User: The target is arsenate reductase from Methanomicrobiales: MKQKVLFIGTNNAARTQMAEGYLRARYGDRYEACSAGIAPTALDPLAARMMGEIGVDISKQRAKDLALFDGKEMDYVVVLCAGGVCPMFPWAKETIHVDFPDPGRATGTPDKVMAAYRRSRDAVTAWLDGRFGVK

The starting nanobody, numbered sequentially, is: QVKLEESGGGLVQAGRSLRLSCAASEHLSSFFSMGWFRQAPGKERESVAVITISSGSTSYADSVKGRFTISRDNAKKTLYLQMNSLKPEDTAVYYCAARQYNSFKFGSWGQGTQVTVSS

Predicted complex (target, then binder):
Amino acid sequence: MKQKVLFIGTNNAARTQMAEGYLRARYGDRYEACSAGIAPTALDPLAARMMGEIGVDISKQRAKDLALFDGKEMDYVVVLCAGGVCPMFPWAKETIHVDFPDPGRATGTPDKVMAAYRRSRDAVTAWLDGRFGVK
Amino acid sequence: QVKLEESGGGLVQAGRSLRLSCAASEHLSSFFSMGWFRQAPGKERESVAVITISSGSTSYADSVKGRFTISRDNAKKTLYLQMNSLKPEDTAVYYCAARQYNSFKFGSWGQGTQVTVSS
């Protein structure tokens, strides 16, 4: 029986989408991954590109409002948003707060922006391997 | 004091369409997000569709994705739910709700409108 994992961020655009896609792709035999935001926008195409570099296709994922998950029990809720009203998800058995680089705040040349997205992807995926990949 | 009033419900045959309306007492830009929720007899209320007012970003429950469309008309202070390819499983009371800024939860709710889909 798969355990349910919900990744919560602000915009549900980059970090949470990368986390959802990675957990599903690598550990989907044990986990049911989903993600949402308190102020959803849209899937970040750079995040999708960076996940494509490691063989994970997230192009069909969509930003979703956290309200779609009201009343749905989760085994784990992973909160990636900083300083806001997150987390306010009361249907979690365990809530984990984790801080990853926000690639959407990167400025500079295209190469510098892409490097920030890769660092964020690598931080997210490494954390997921350590937390959910062990066994 | 926000008032939300749903209309457009009724009895409809499976495969047909229905459009729900929700009239708000305030300009929609005063809300952070609005949504449609539904409750079938003997079941818990569930989210159907949500729109973030400022961005226009929309979210749908999997059970209605591709069939239902949430939209709004700011000039008319009205939220809509276009429901296409209706199924008997869509039978429920449909509620309009609004979330104010600085709130996690939807705090303003309409009285609901019944939608009944016959096979």

Advisor: All structures and binding effects here come from computational prediction, with none measured in a laboratory.

User: The first round is R99I, in the binder's CDR3. R99 forms a salt bridge with target D65 and a hydrogen bond to the backbone of target I38. What happens?

Advisor: Predicted affinity decreases sharply, and the variant has no reliable placement on the target. Isoleucine lacks both the charge and the side-chain hydrogen-bond donors these contacts probably require. The starting design remains the parent sequence.

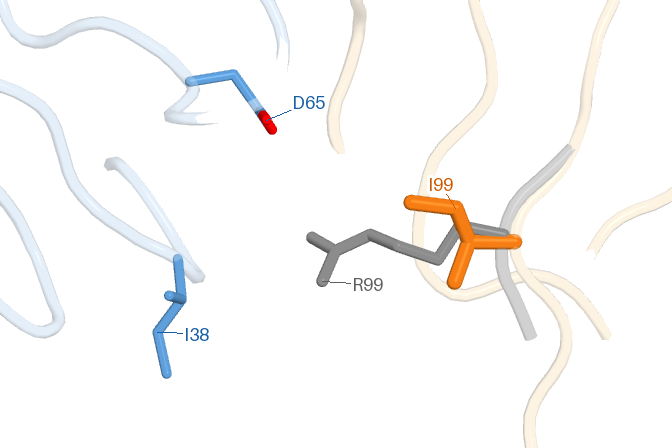
R99I is overlaid on the parent pose near target I38 and D65, with the old side chain gray, the new one orange and target residues blue. Throughout, dashed lines are the polar contacts of just the one model drawn; only those that persist from model to model count as bonds in the text.

User: Next come N102L, F104Y and K105D, all in CDR3. N102 and K105 have no stable contacts, while F104 grazes target L66, D70 and M88.

Advisor: The combination is expected to help and becomes the parent sequence. L102 rests against target I38, while Y104 meets target L66, P90 and W91 and hydrogen-bonds to D70. D105 makes no lasting contact. Added hydrophobic packing and the new hydroxyl plausibly contribute, though their effects cannot be separated.

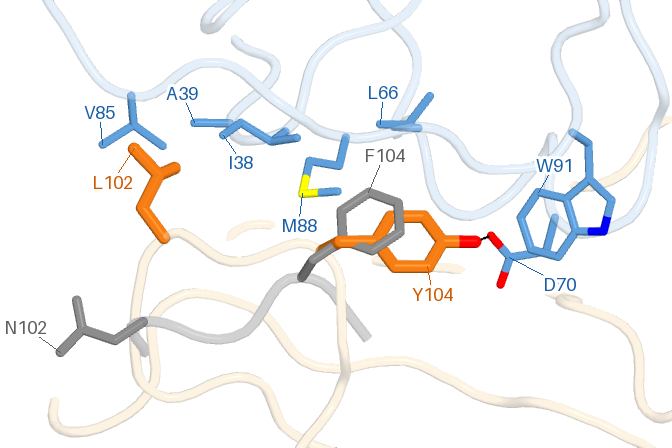
F104Y and N102L are shown with target I38, L66, D70 and W91.

User: What about S59V with Y104K? S59, in CDR2, lies against target K64, D65 and L68 and hydrogen-bonds to the D65 backbone. Y104 has the contacts just described.

Advisor: A large predicted loss follows, with no dependable pose, so neither change stays. Valine lacks serine's hydroxyl, and lysine puts a charge where a ring covers nonpolar surface. Either could be responsible.

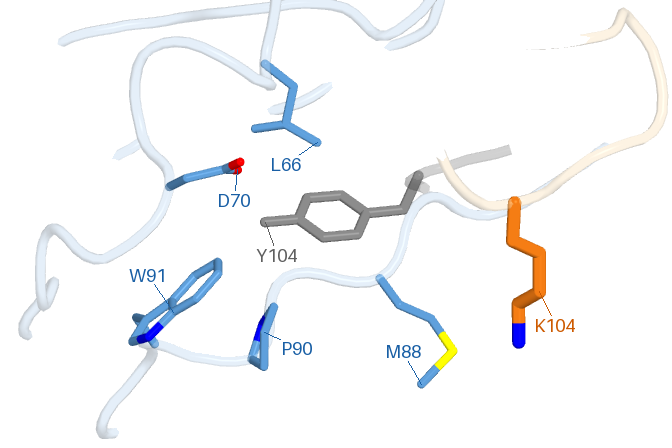
Y104K is overlaid on the parent pose beside target L66, D70, P90 and W91.

User: Now F32Y, V50E and T52V. F32, in CDR1, touches target A39. In CDR2, V50 sits against target D65, and T52 brushes target A39, P40 and D65.

Advisor: These are predicted to weaken binding greatly and are dropped. The complex is too uncertain to interpret, but repulsion between binder E50 and target D65 is one possible cause.

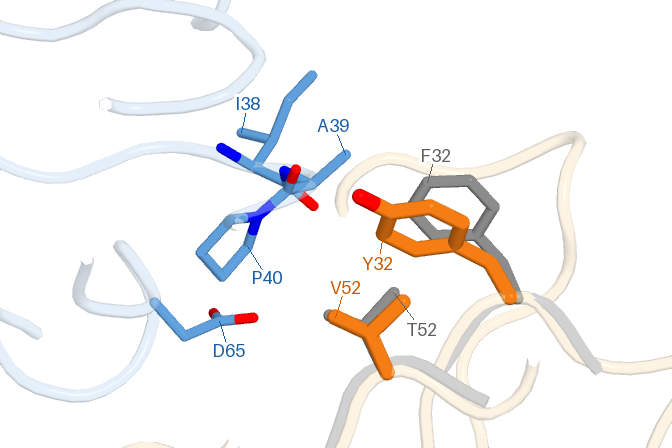
F32Y and T52V are superimposed on the parent pose near target A39, P40 and D65.

User: And F32M alone, at that contact with target A39?

Advisor: Predicted affinity increases, and M32 joins the parent sequence. It still touches target A39, while binder T52 now settles against A39 and binder S55 against target T41. A flexible side chain in place of the ring may let CDR2 sit closer.

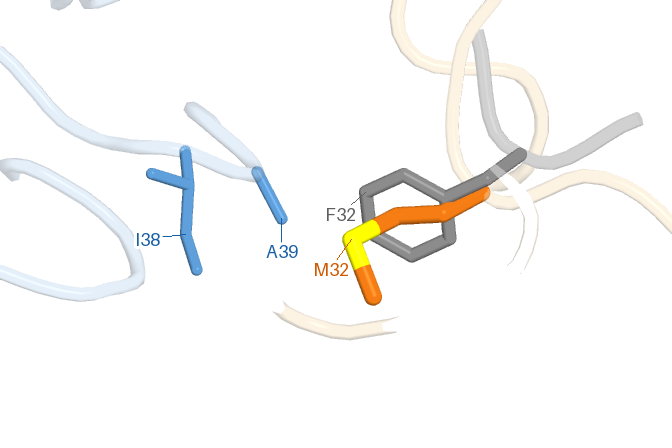
F32M appears beside target I38 and A39.

User: The next round pairs T52W with S103M. T52 rests on target A39, and S103, in CDR3, has no consistent partner.

Advisor: The pair is expected to hurt badly and is discarded. No clear pose emerges. Tryptophan may be too large for the space beside target A39, although M103 could also contribute.

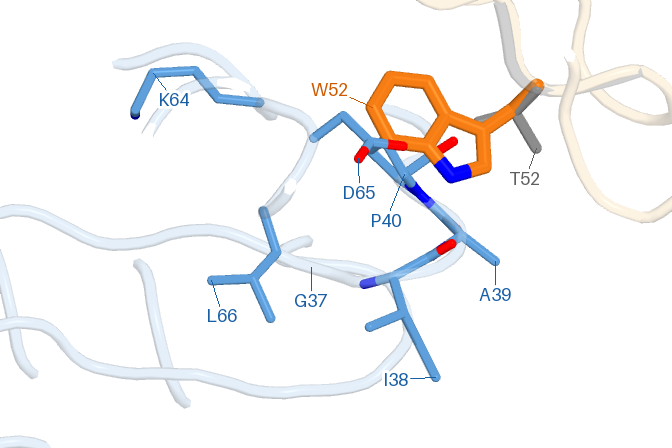
T52W is placed on the parent pose near target I38, A39, P40 and D65.

User: How about T52V with R99M? T52 contacts target A39, and R99 links target D65 and I38.

Advisor: The predicted loss is large, with no trustworthy placement, and the parent sequence stands. Methionine is long and flexible but cannot form a salt bridge. That may be explanation enough, leaving the effect of V52 unknown.

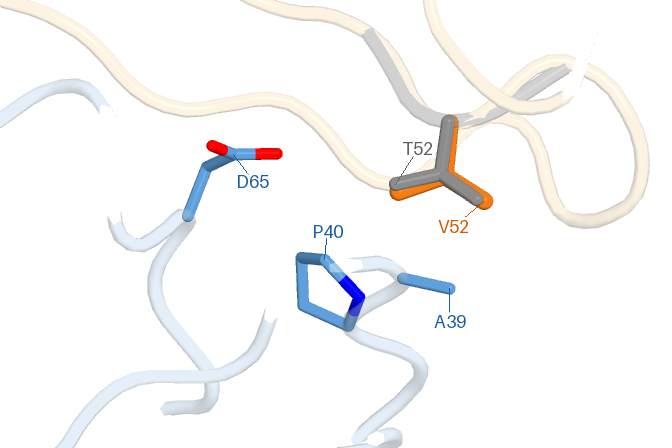
T52V is overlaid on the parent pose by target A39, P40 and D65.

User: Consider V50S, L102H and Y104D. In the current parent, V50 touches target D65 and L68, and L102 only skims target V85. Y104 covers target L66, M88 and P90 and hydrogen-bonds to D70.

Advisor: Predicted affinity falls steeply, the pose becomes uncertain, and none is kept. All three changes make the binder more polar, probably sacrificing hydrophobic packing. Binder D104 might also repel target D70.

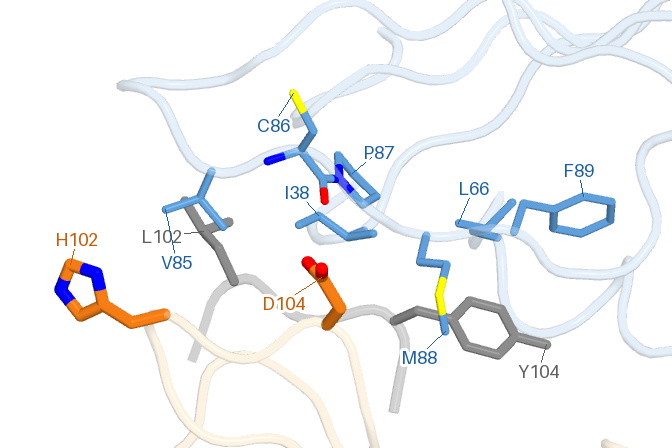
Y104D and L102H are set on the parent pose near target I38, L66, V85 and M88.

User: What does R99Y do at the link to target D65 and the I38 backbone?

Advisor: It is predicted to weaken binding severely and is set aside, with no convincing pose. Tyrosine can donate a hydrogen bond, but it apparently cannot substitute for arginine's charge and reach.

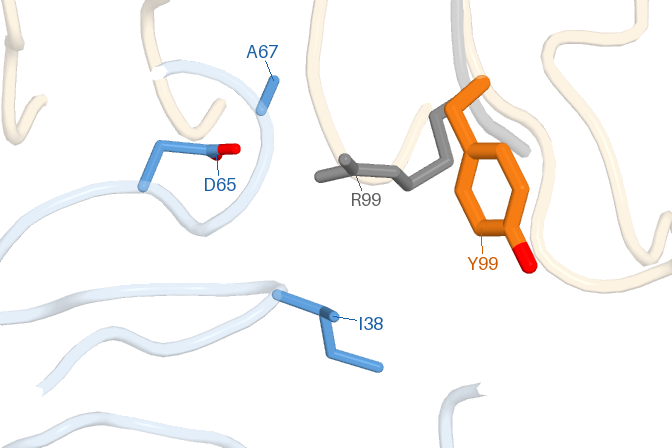
R99Y is superimposed on the parent pose beside target I38, D65 and A67.

User: Next is M32I, where methionine rests on target A39.

Advisor: This brings a predicted gain, and I32 is carried forward. It touches the same target alanine, so the contacts do not explain the difference. A compact, less flexible side chain may simply fit better.

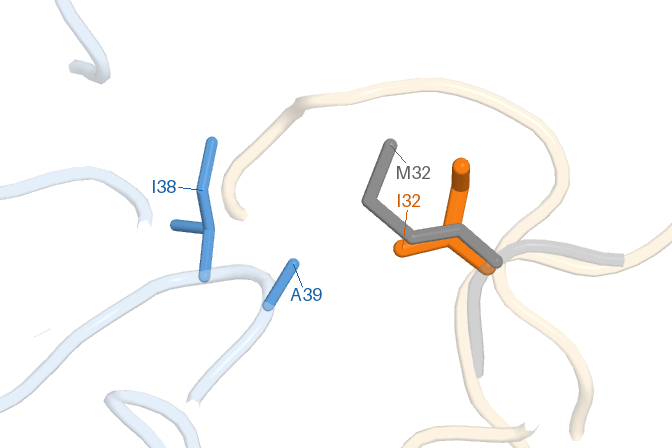
M32I is shown next to target I38 and A39.

User: Now S33E, S59P and R99E. S33, in CDR1, lightly touches target I38 and D65. S59 contacts target D65 and L68 and hydrogen-bonds to the D65 backbone, while R99 bridges target D65 and I38.

Advisor: The set is expected to hurt greatly and is not retained. There is no reliable complex to inspect. Two new negative charges near target D65, one replacing its salt-bridge partner, are a likely cause, and proline also removes serine's hydrogen-bond donors.

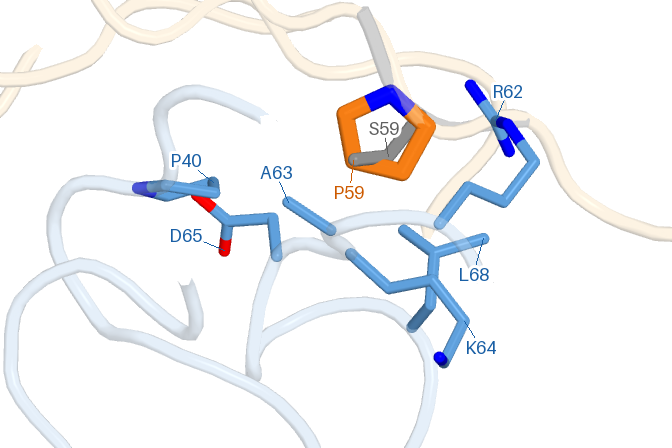
S59P is overlaid on the parent pose near target K64, D65 and L68.

User: What about F106Q? This CDR3 phenylalanine lies against target A67.

Advisor: Predicted affinity decreases dramatically, with the pose left unresolved, so F106 stays. A polar amide is probably a poor cover for the target alanine's methyl group. The ring may also support the binder's own loop.

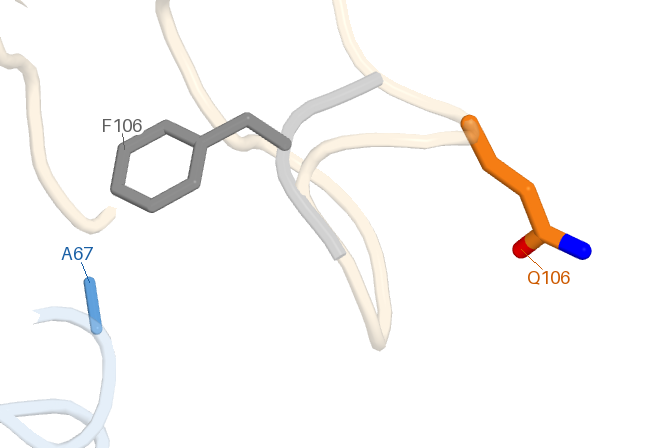
F106Q is placed on the parent pose beside target A67.

User: Then S55G, T58S and L102S. In CDR2, S55 touches target T41 and hydrogen-bonds to the P40 backbone, while T58 grazes target R62 and A63. L102 now leans on target I38.

Advisor: A large loss is predicted, without a credible pose, and the changes are dropped. Each shrinks a side chain, so lost packing or the missing hydroxyl at binder position 55 could account for it.

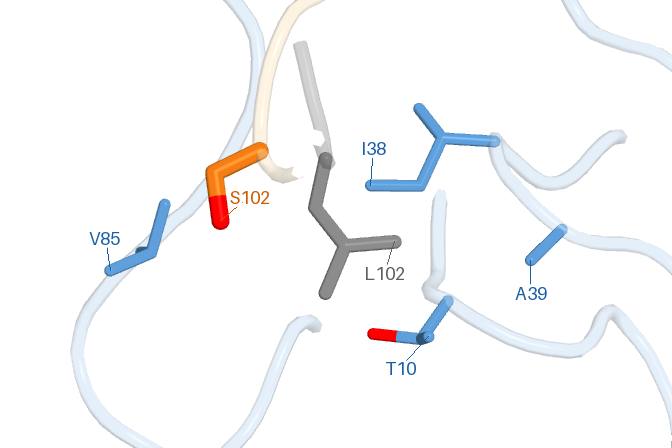
L102S is shown with target T10, I38, A39 and V85.

User: How do S33D and S59Y fare? S33 brushes target I38 and D65, and S59 sits against target D65 and L68, with its hydrogen bond to the D65 backbone.

Advisor: Together they are predicted to weaken binding markedly, leaving the parent sequence unchanged. The placement is uncertain. Aspartate may repel target D65, and tyrosine may crowd a site that suits serine.

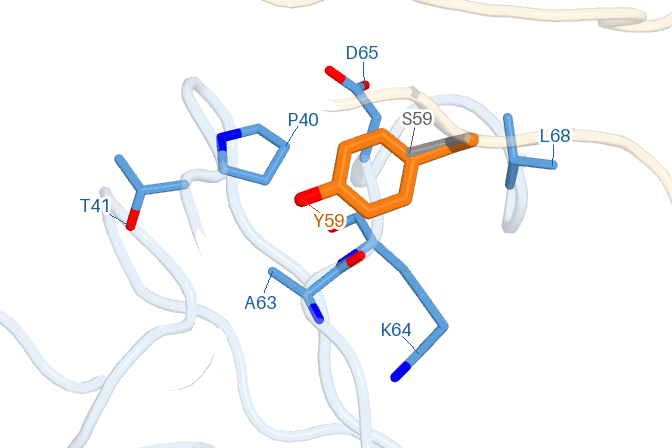
S33D's partner change, S59Y, is overlaid on the parent pose near target K64, D65 and L68.

User: And V50R, where valine touches target D65?

Advisor: It is expected to hurt substantially, and V50 is retained. No dependable pose forms, despite the opposite charges. Binder R99 already pairs with target D65, and this spot probably suits a compact nonpolar group better than a long charged one.

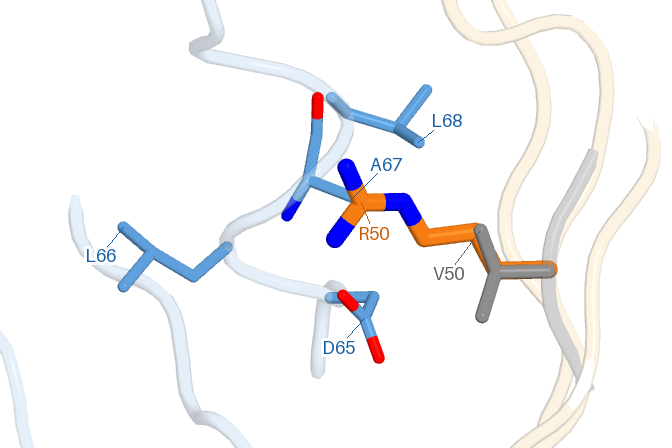
V50R is superimposed on the parent pose by target D65, A67 and L68.

User: Next are S57I and Y104W. S57, in CDR2, touches target T41 and hydrogen-bonds to its backbone. Y104 lies against target L66, F89 and P90 and hydrogen-bonds to D70.

Advisor: The pair is predicted to strengthen binding and enters the parent sequence. I57 covers target P40 and T41, W104 meets target M88, P90 and W91, and binder R99 adds packing against target I38. Both old hydrogen bonds disappear, as does one from binder T52 to the target's P40 backbone. Broader nonpolar contact seems to outweigh them, though neither change is tested alone.

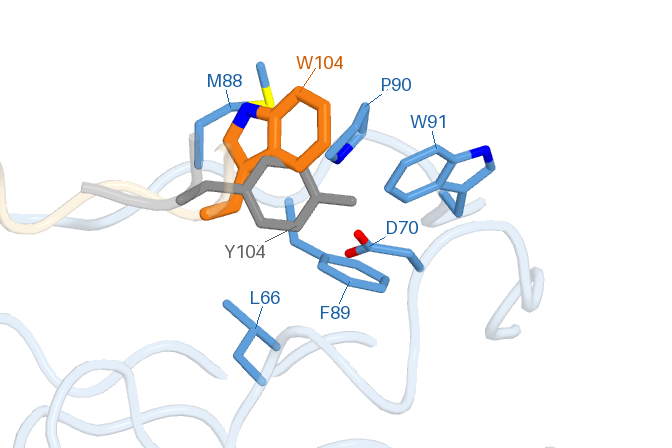
Y104W appears with target D70, M88, P90 and W91.

User: What about I57S, L102N and W104F? I57 covers target P40 and T41, L102 touches target I38, and W104 contacts target M88, P90 and W91.

Advisor: Predicted affinity drops a long way, so the parent sequence holds. S57 regains its hydrogen bond to the target's T41 backbone but leaves P40. N102 merely grazes target V85, and F104 rests on target P87. Giving up three hydrophobic contact sites together is the likely reason.

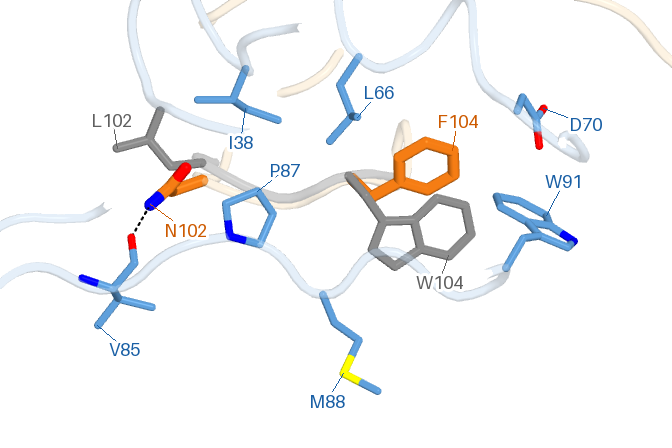
W104F and L102N are shown near target I38, V85, P87, M88 and W91.

User: Now S33Y, I57V and S59V. S33 skims target I38 and D65, I57 covers target P40 and T41, and S59 meets target K64, D65 and L68, hydrogen-bonding to the D65 backbone.

Advisor: The result is a large predicted loss with no reliable pose, and none is adopted. Crowding by Y33, reduced packing by V57 or the missing hydroxyl in V59 could each contribute.

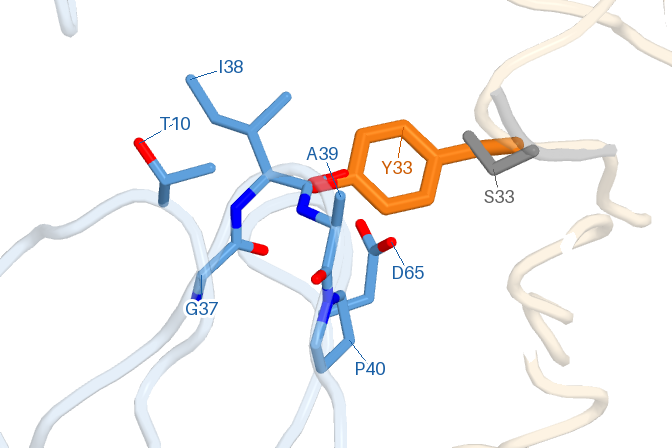
S33Y is overlaid on the parent pose near target I38, A39 and D65.

User: Which design is best overall, and what does this target want?

Advisor: The best carries F32I, S57I, N102L, F104W and K105D, with a confidently modelled interface and much stronger predicted binding than the start: QVKLEESGGGLVQAGRSLRLSCAASEHLSSFISMGWFRQAPGKERESVAVITISSGITSYADSVKGRFTISRDNAKKTLYLQMNSLKPEDTAVYYCAARQYLSWDFGSWGQGTQVTVSS

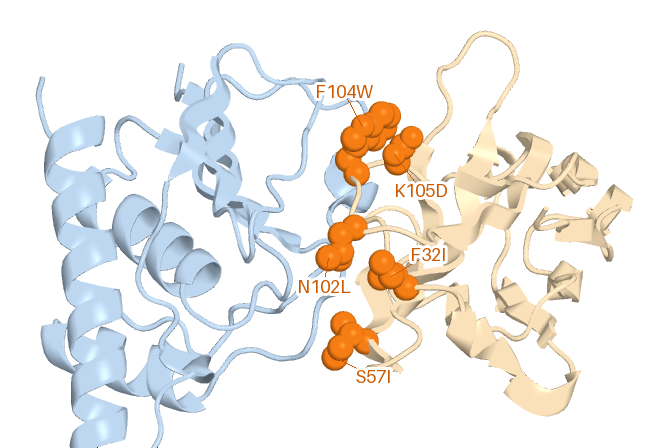
The final complex shows the target in pale blue, the binder in pale orange and side chains that differ from the start as orange spheres.

The predictions favor a polar anchor surrounded by hydrophobic packing. Binder R99 links target D65 and the I38 backbone, and every variant replacing it fares far worse. Small serines at binder positions 47, 55 and 59 hydrogen-bond to the backbone of target A67, P40 and D65 respectively, though their individual importance is untested.

Around these, the favored binder residues are aliphatic: I32 on target A39, I57 on P40 and T41, L102 on I38, and V50 against D65. Binder T52 also fits against target A39. Aromatic rings suit two other sites, with binder W104 on target M88, P90 and W91, and binder F106 and framework F37 on target A67.

The predictions argue most directly against replacing binder R99, putting arginine at 50 or putting glutamine at 106. Combined changes also suggest avoiding acidic groups near target D65, bulky rings at binder positions 33, 52 and 59, and small polar or charged side chains at 102 and 104.